# Mutations in an antibody Fv against ribosomal protein uL22

The target, bacterial large ribosomal subunit protein uL22: MDVSAQLRFLRHGPRKVRLLADMVRGLDVQKAVSVLLFDPHHPARALKKLIESAAANARHNFQLDAANLYVKQIRVDGGPVLKRMFPRAMGRGAPIRRRTSHITVILGERVARSGKKEEKEKSKQ

The starting Fv: VH: QVQLQQWGAGLLKPSETLSLTCAVYGGSISDHDWSWIRQPPGKGLEWIGEIYYTGRTNYNPSLKSRVTMSVDTSKNQFSLKVSSVTAADTAVYFCARESEHTGGMDVWGKGTTVTVSS VL: QSVLTQPPSASGTPGQRVSISCSGSSSNIELIMVWWYQQLPGTAPKLLIFNDDERPSGVPDRFSGSKSGTSASLAISGLRSEDEADYYCAAYDLSQQSQVFGTGTKVTVL

The site spans target strands (Ala5 to Arg11, Pro80 to Arg84, Arg98 and Thr100) and a helical surface from His42 to Ser53. It mixes basic side chains with hydrophobic ones such as Leu7, Phe9 and Leu82.

Binder residues carry H: or L: for the heavy or light chain, numbered sequentially along each; target residues have no prefix. Each variant is compared with the template, the best design so far. All structures and outcomes here are computed, and none is measured.

## Phenylalanine in place of L:Gln97

This mutation is computed to be strongly unfavorable. In CDR-L3, the glutamine lies against Ala5 and Gln6 and hydrogen-bonds to the Gln6 backbone. A phenylalanine side chain cannot make that bond, which may be why no reliable complex emerges.

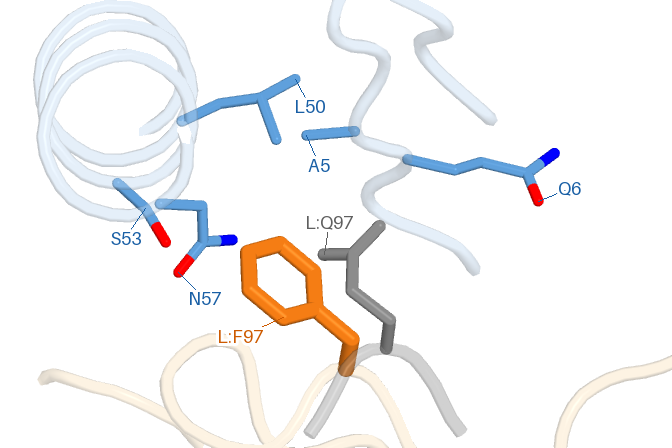
Phenylalanine (orange) in place of L:Gln97 (gray), with target residues including Ala5 and Gln6 in blue. Throughout, dashed lines are the polar contacts of just the one model drawn; the text goes by what most predictions agree on, which may be fewer bonds.

## Methionine in place of L:Ile32

Methionine at this CDR-L1 position makes a much poorer predicted binder. Isoleucine rests on Leu7 and Phe9, whereas the variant cannot be placed with confidence. Both residues are hydrophobic, so shape probably matters here.

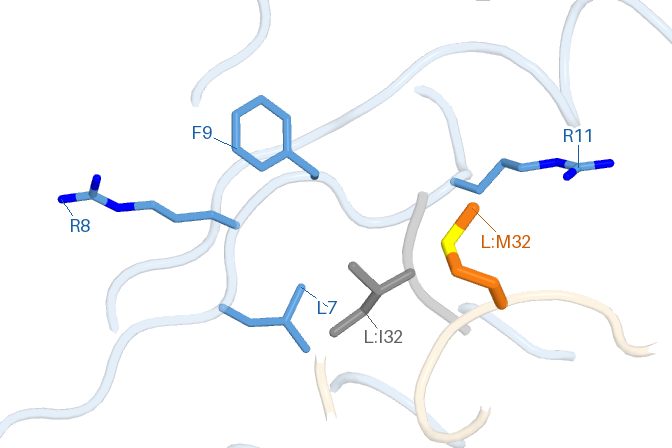
Methionine in place of L:Ile32, with Leu7 and Phe9.

## Lysine in place of L:Tyr92

The lysine variant is a far poorer predicted binder. The CDR-L3 tyrosine covers Gln6 through Phe9 and hydrogen-bonds to the Gln6 backbone. Lysine yields no dependable pose, plausibly because it removes the broad ring and brings positive charge near Arg8.

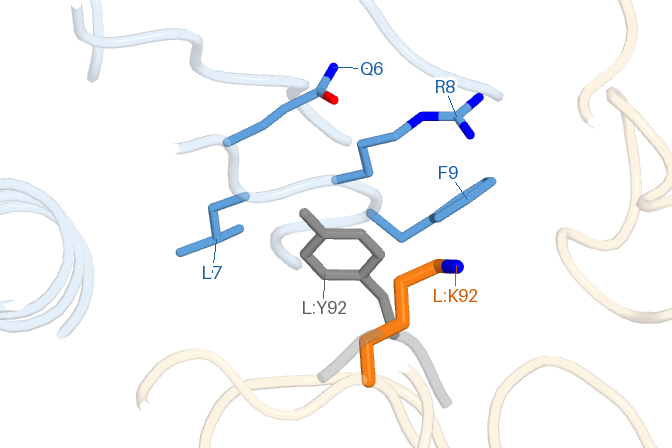
Lysine in place of L:Tyr92, with Gln6 through Phe9.

## Lysine in place of H:Tyr52, alanine in place of H:Thr57

Together these CDR-H2 mutations are computed to be favorable, and both enter the template. Neither position touches the target steadily, before or after. Elsewhere, L:Met33 and L:Asn51 gain packing against Leu82, while H:Asp33 and H:Glu98 lose salt bridges to Arg8 and L:Leu31 loses its backbone bond with Arg11. These shifts do not clearly explain the gain, and neither mutation can be credited alone.

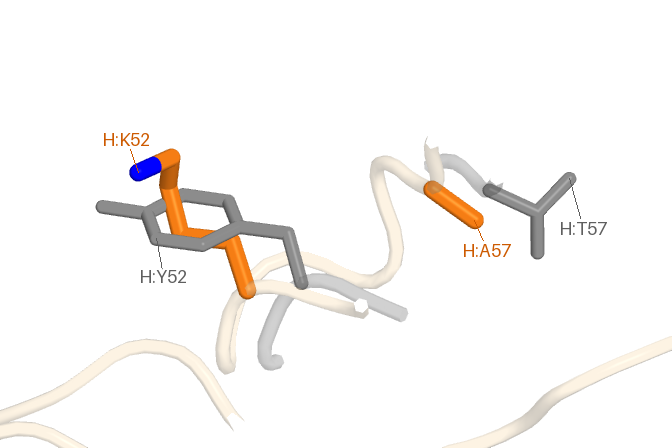
Lysine in place of H:Tyr52 and alanine in place of H:Thr57.

## Leucine in place of H:Glu100, tryptophan in place of H:His101

This CDR-H3 pair gives a poorer predicted binder. Tryptophan keeps histidine's contact with Lys83 and reaches Arg84, but leucine only grazes Pro80 and Val81, losing glutamate's backbone-to-backbone hydrogen bond with Val81. Among other shifts, L:Met33 leaves Leu82 and H:Lys52 nears the like-charged Arg8. Either mutation could be responsible.

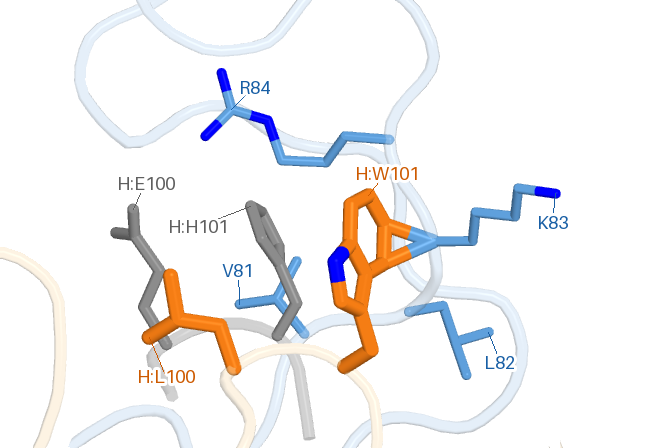
Leucine in place of H:Glu100 and tryptophan in place of H:His101, with Val81 through Arg84.

## Asparagine in place of L:Ser26

Asparagine leaves predicted binding about the same. The CDR-L1 serine's hydrogen bond to Lys49 gives way to a glancing contact, suggesting that the bond contributes little.

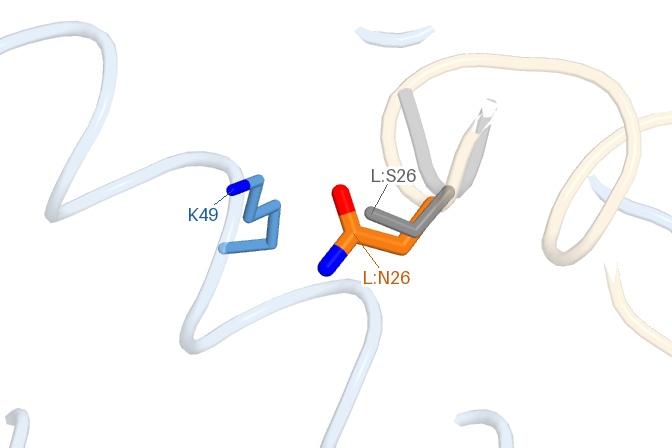
Asparagine in place of L:Ser26, with Lys49.

## Asparagine in place of H:Thr102

This CDR-H3 mutation is computed to be highly unfavorable. Threonine only brushes Leu82, and asparagine brushes Pro80 and Leu82. Nearby, however, H:Glu100 loses its backbone bond with Val81, so threonine may help hold the loop against that strand.

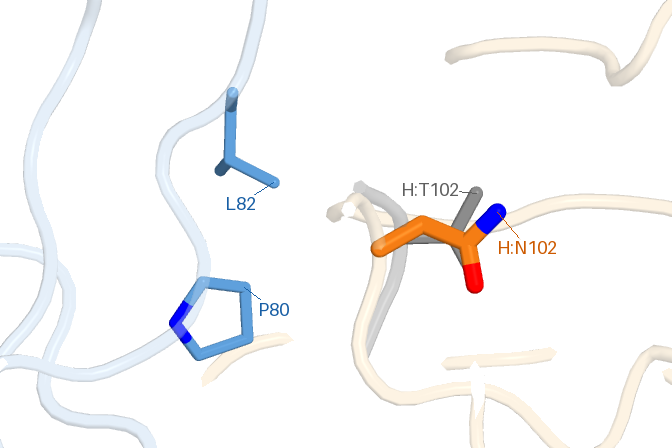
Asparagine in place of H:Thr102, with Pro80 and Leu82.

## Lysine in place of L:Tyr92, on the updated template

With the CDR-H2 mutations present, lysine again makes a much poorer predicted binder. Tyrosine's backbone bond to Gln6 and its packing along the strand give way to an uncertain pose, so the heavy-chain changes apparently cannot compensate.

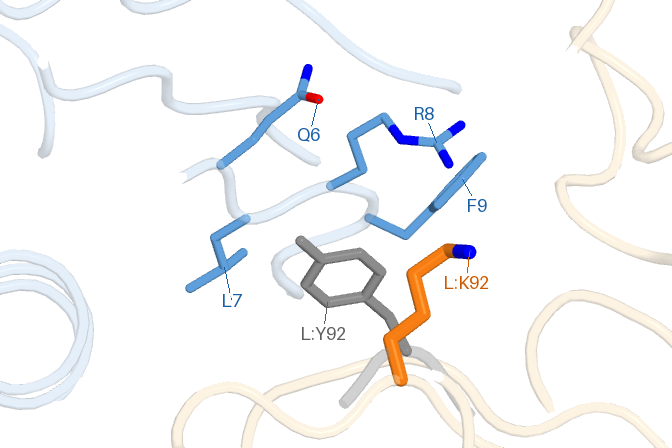
Lysine in place of L:Tyr92, with Gln6 through Phe9.

## Glutamate in place of L:Ser95

The glutamate variant is a better predicted binder and becomes the template. Neither residue makes a lasting target contact from this CDR-L3 position, so contacts do not explain the result. Longer-range attraction to the basic site is one possibility.

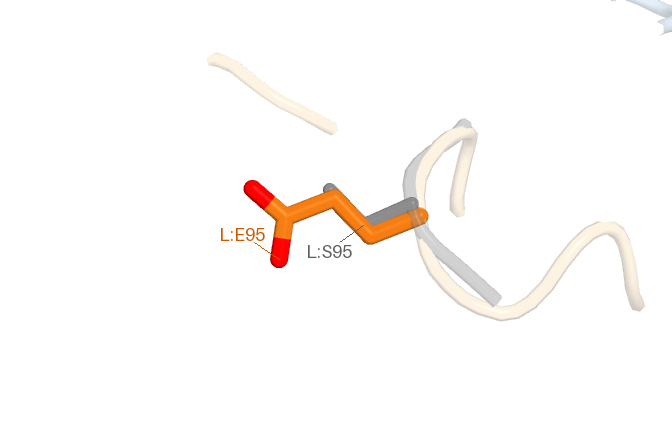
Glutamate in place of L:Ser95.

## Leucine in place of L:Ile32

Leucine is computed to be strongly favorable and is carried forward. It keeps the contact with Leu7 and exchanges Phe9 for Leu10, while neighboring L:Leu31 gains a backbone hydrogen bond to His42. Moving the side-chain branch one carbon outward may let CDR-L1 settle more snugly between strand and helix.

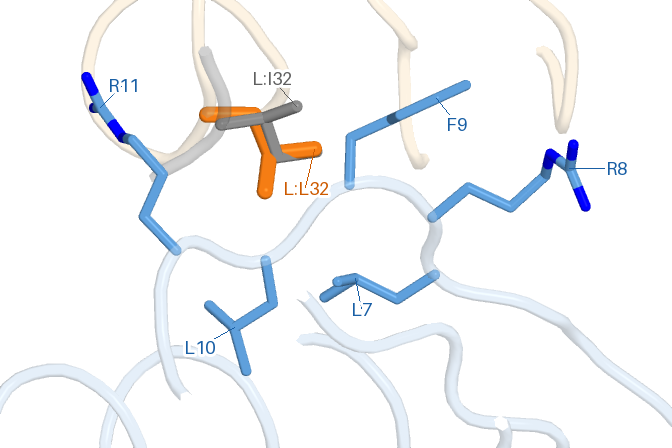
Leucine in place of L:Ile32, with Leu7, Phe9 and Leu10.

## Threonine in place of L:Leu32

Threonine here produces a far poorer predicted binder. It touches Phe9 instead of Leu7 and Leu10; L:Leu31 also loses its bond to His42, and L:Met33 its packing against Arg11. Threonine is smaller, polar and branched like isoleucine, and probably cannot fill the hydrophobic space that leucine occupies.

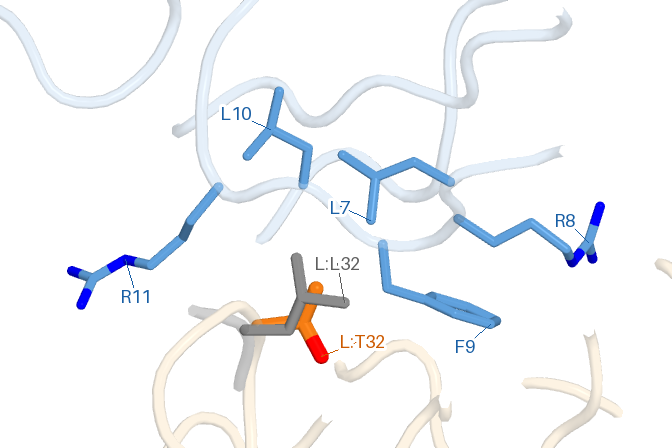
Threonine in place of L:Leu32, with Leu7, Phe9 and Leu10.

## Threonine in place of L:Ser27

This CDR-L1 mutation is computed to be roughly neutral. Serine's faint contact with Lys49 disappears, as does the hydrogen bond from L:Ser26 to that lysine, which again looks dispensable. The template keeps serine.

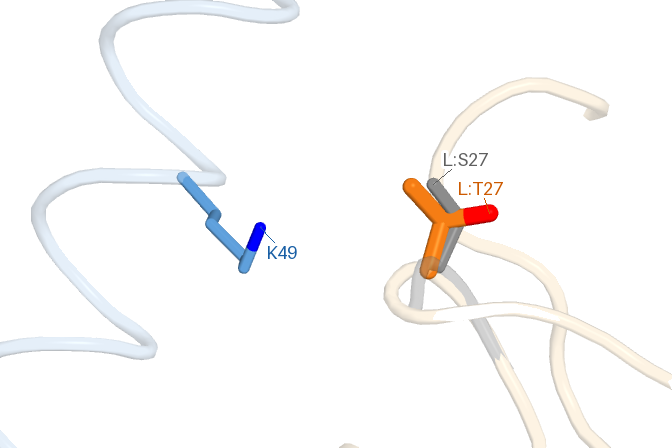
Threonine in place of L:Ser27, with Lys49.

## Methionine in place of L:Gln97

The methionine variant is a much poorer predicted binder. It retains Ala5 and reaches Leu50 and Ser53, but gives up Gln6 and its backbone bond. CDR-H3 also loses contact with Val81 and Lys83, and H:Lys52 approaches Arg8. Restored salt bridges from H:Asp33 and H:Glu98 to Arg8 apparently do not offset this.

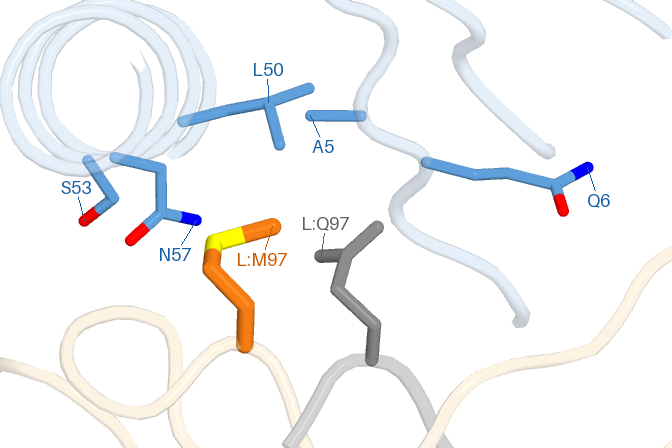
Methionine in place of L:Gln97, with Ala5, Gln6, Leu50 and Ser53.

## Aspartate in place of L:Met33

Aspartate at this CDR-L1 position is computed to be very unfavorable. Methionine's packing across Phe9, Arg11 and Leu82 is traded for a salt bridge with Arg11. H:His101 also leaves Lys83, and L:Leu94 leaves Ser53. Nonpolar coverage seems worth more here than a charge pair, perhaps because L:Asp52 already pairs with Arg11.

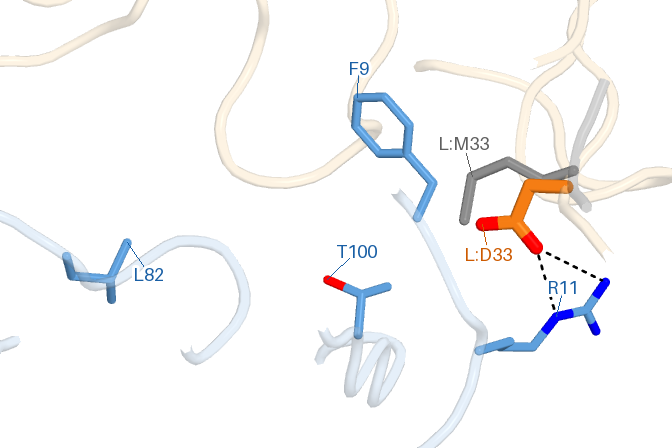
Aspartate in place of L:Met33, with Phe9, Arg11 and Leu82.

## Tyrosine in place of H:Glu100, valine in place of L:Leu94

Predicted binding is essentially unchanged by this pair, and the template stays. Tyrosine preserves the backbone bond with Val81. The shorter valine holds Leu7 and Leu50 but no longer reaches Lys49 or Ser53. New contacts, including a salt bridge from L:Glu95 to Lys49 and L:Tyr92 packing against Phe9, may balance that loss, though the mutations' separate effects are unknown.

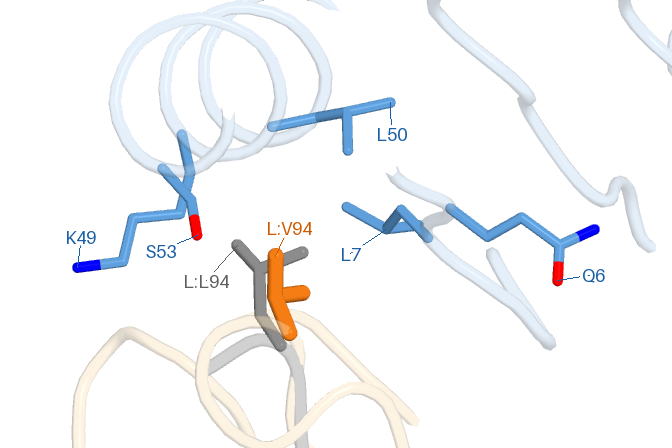
Valine in place of L:Leu94, with Leu7, Lys49, Leu50 and Ser53.

## Lysine in place of L:Tyr92, tyrosine in place of L:Gln97

The combination is computed to be strongly unfavorable. It replaces both side chains that hydrogen-bond to the Gln6 backbone, and no trustworthy pose results. Since lysine alone does this on earlier templates, the new tyrosine's share cannot be judged from this variant.

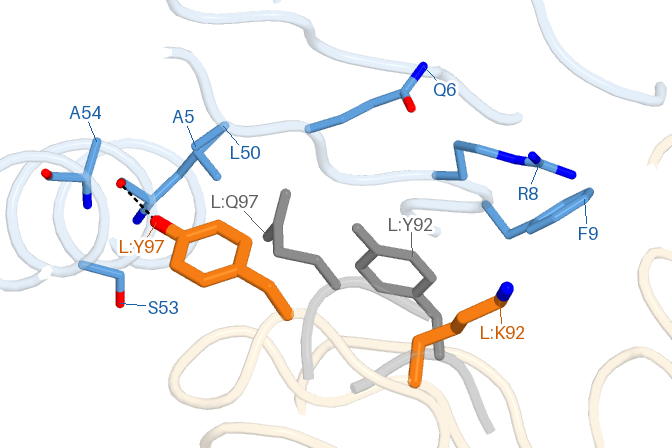
Lysine in place of L:Tyr92 and tyrosine in place of L:Gln97, with Ala5, Gln6, Arg8 and Phe9.

## Tyrosine in place of L:Gln97

On its own, this tyrosine also makes a far poorer predicted binder. It keeps Ala5 but leaves Gln6, hydrogen-bonding instead to Ser53 and Asn57. L:Leu94 loses Leu50 and Ser53, and L:Leu31 loses its His42 bond. As with phenylalanine and methionine, the missing bond to the Gln6 backbone is a likely cause.

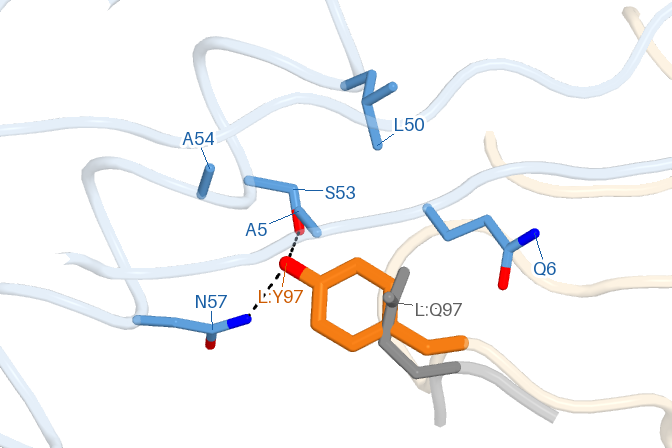
Tyrosine in place of L:Gln97, with Ala5, Gln6, Ser53 and Asn57.

## The final design

The best design carries lysine in place of H:Tyr52, alanine in place of H:Thr57, leucine in place of L:Ile32 and glutamate in place of L:Ser95. It is a far better predicted binder than the starting Fv, with a confidently modelled interface.

Its sequence: VH: QVQLQQWGAGLLKPSETLSLTCAVYGGSISDHDWSWIRQPPGKGLEWIGEIKYTGRANYNPSLKSRVTMSVDTSKNQFSLKVSSVTAADTAVYFCARESEHTGGMDVWGKGTTVTVSS VL: QSVLTQPPSASGTPGQRVSISCSGSSSNIELLMVWWYQQLPGTAPKLLIFNDDERPSGVPDRFSGSKSGTSASLAISGLRSEDEADYYCAAYDLEQQSQVFGTGTKVTVL

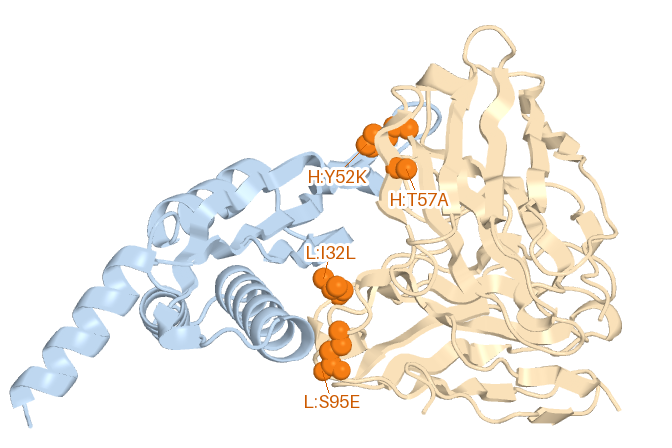
The final complex, with the target pale blue, the binder pale orange and the mutated side chains as orange spheres.

## What the predictions favor against uL22

The predictions favor a light chain that covers the strand from Ala5 to Arg11. Tyrosine at L:92 and glutamine at L:97 combine packing with hydrogen bonds to the Gln6 backbone. Leucine is the best residue tried at L:32, against Leu7 and Leu10, and nonpolar methionine at L:33 spans Phe9, Arg11 and Leu82.

On the heavy chain, they favor keeping H:Thr102 and the backbone bond from H:100 to Val81, which glutamate or tyrosine can supply. The CDR-H2 pair and L:Glu95 help without steady contact. Acidic H:Glu50, L:Glu30, L:Asp52 and L:Glu54 pair with Arg8, Arg45, Arg11 and Arg98 respectively, though no variant tests them. L:26 and L:27 tolerate conservative polar changes.

The predictions argue against lysine at L:92, aromatic residues or methionine at L:97, methionine or threonine at L:32, and asparagine at H:102. Even on this basic surface, they disfavor trading the packing at L:33 for a salt bridge.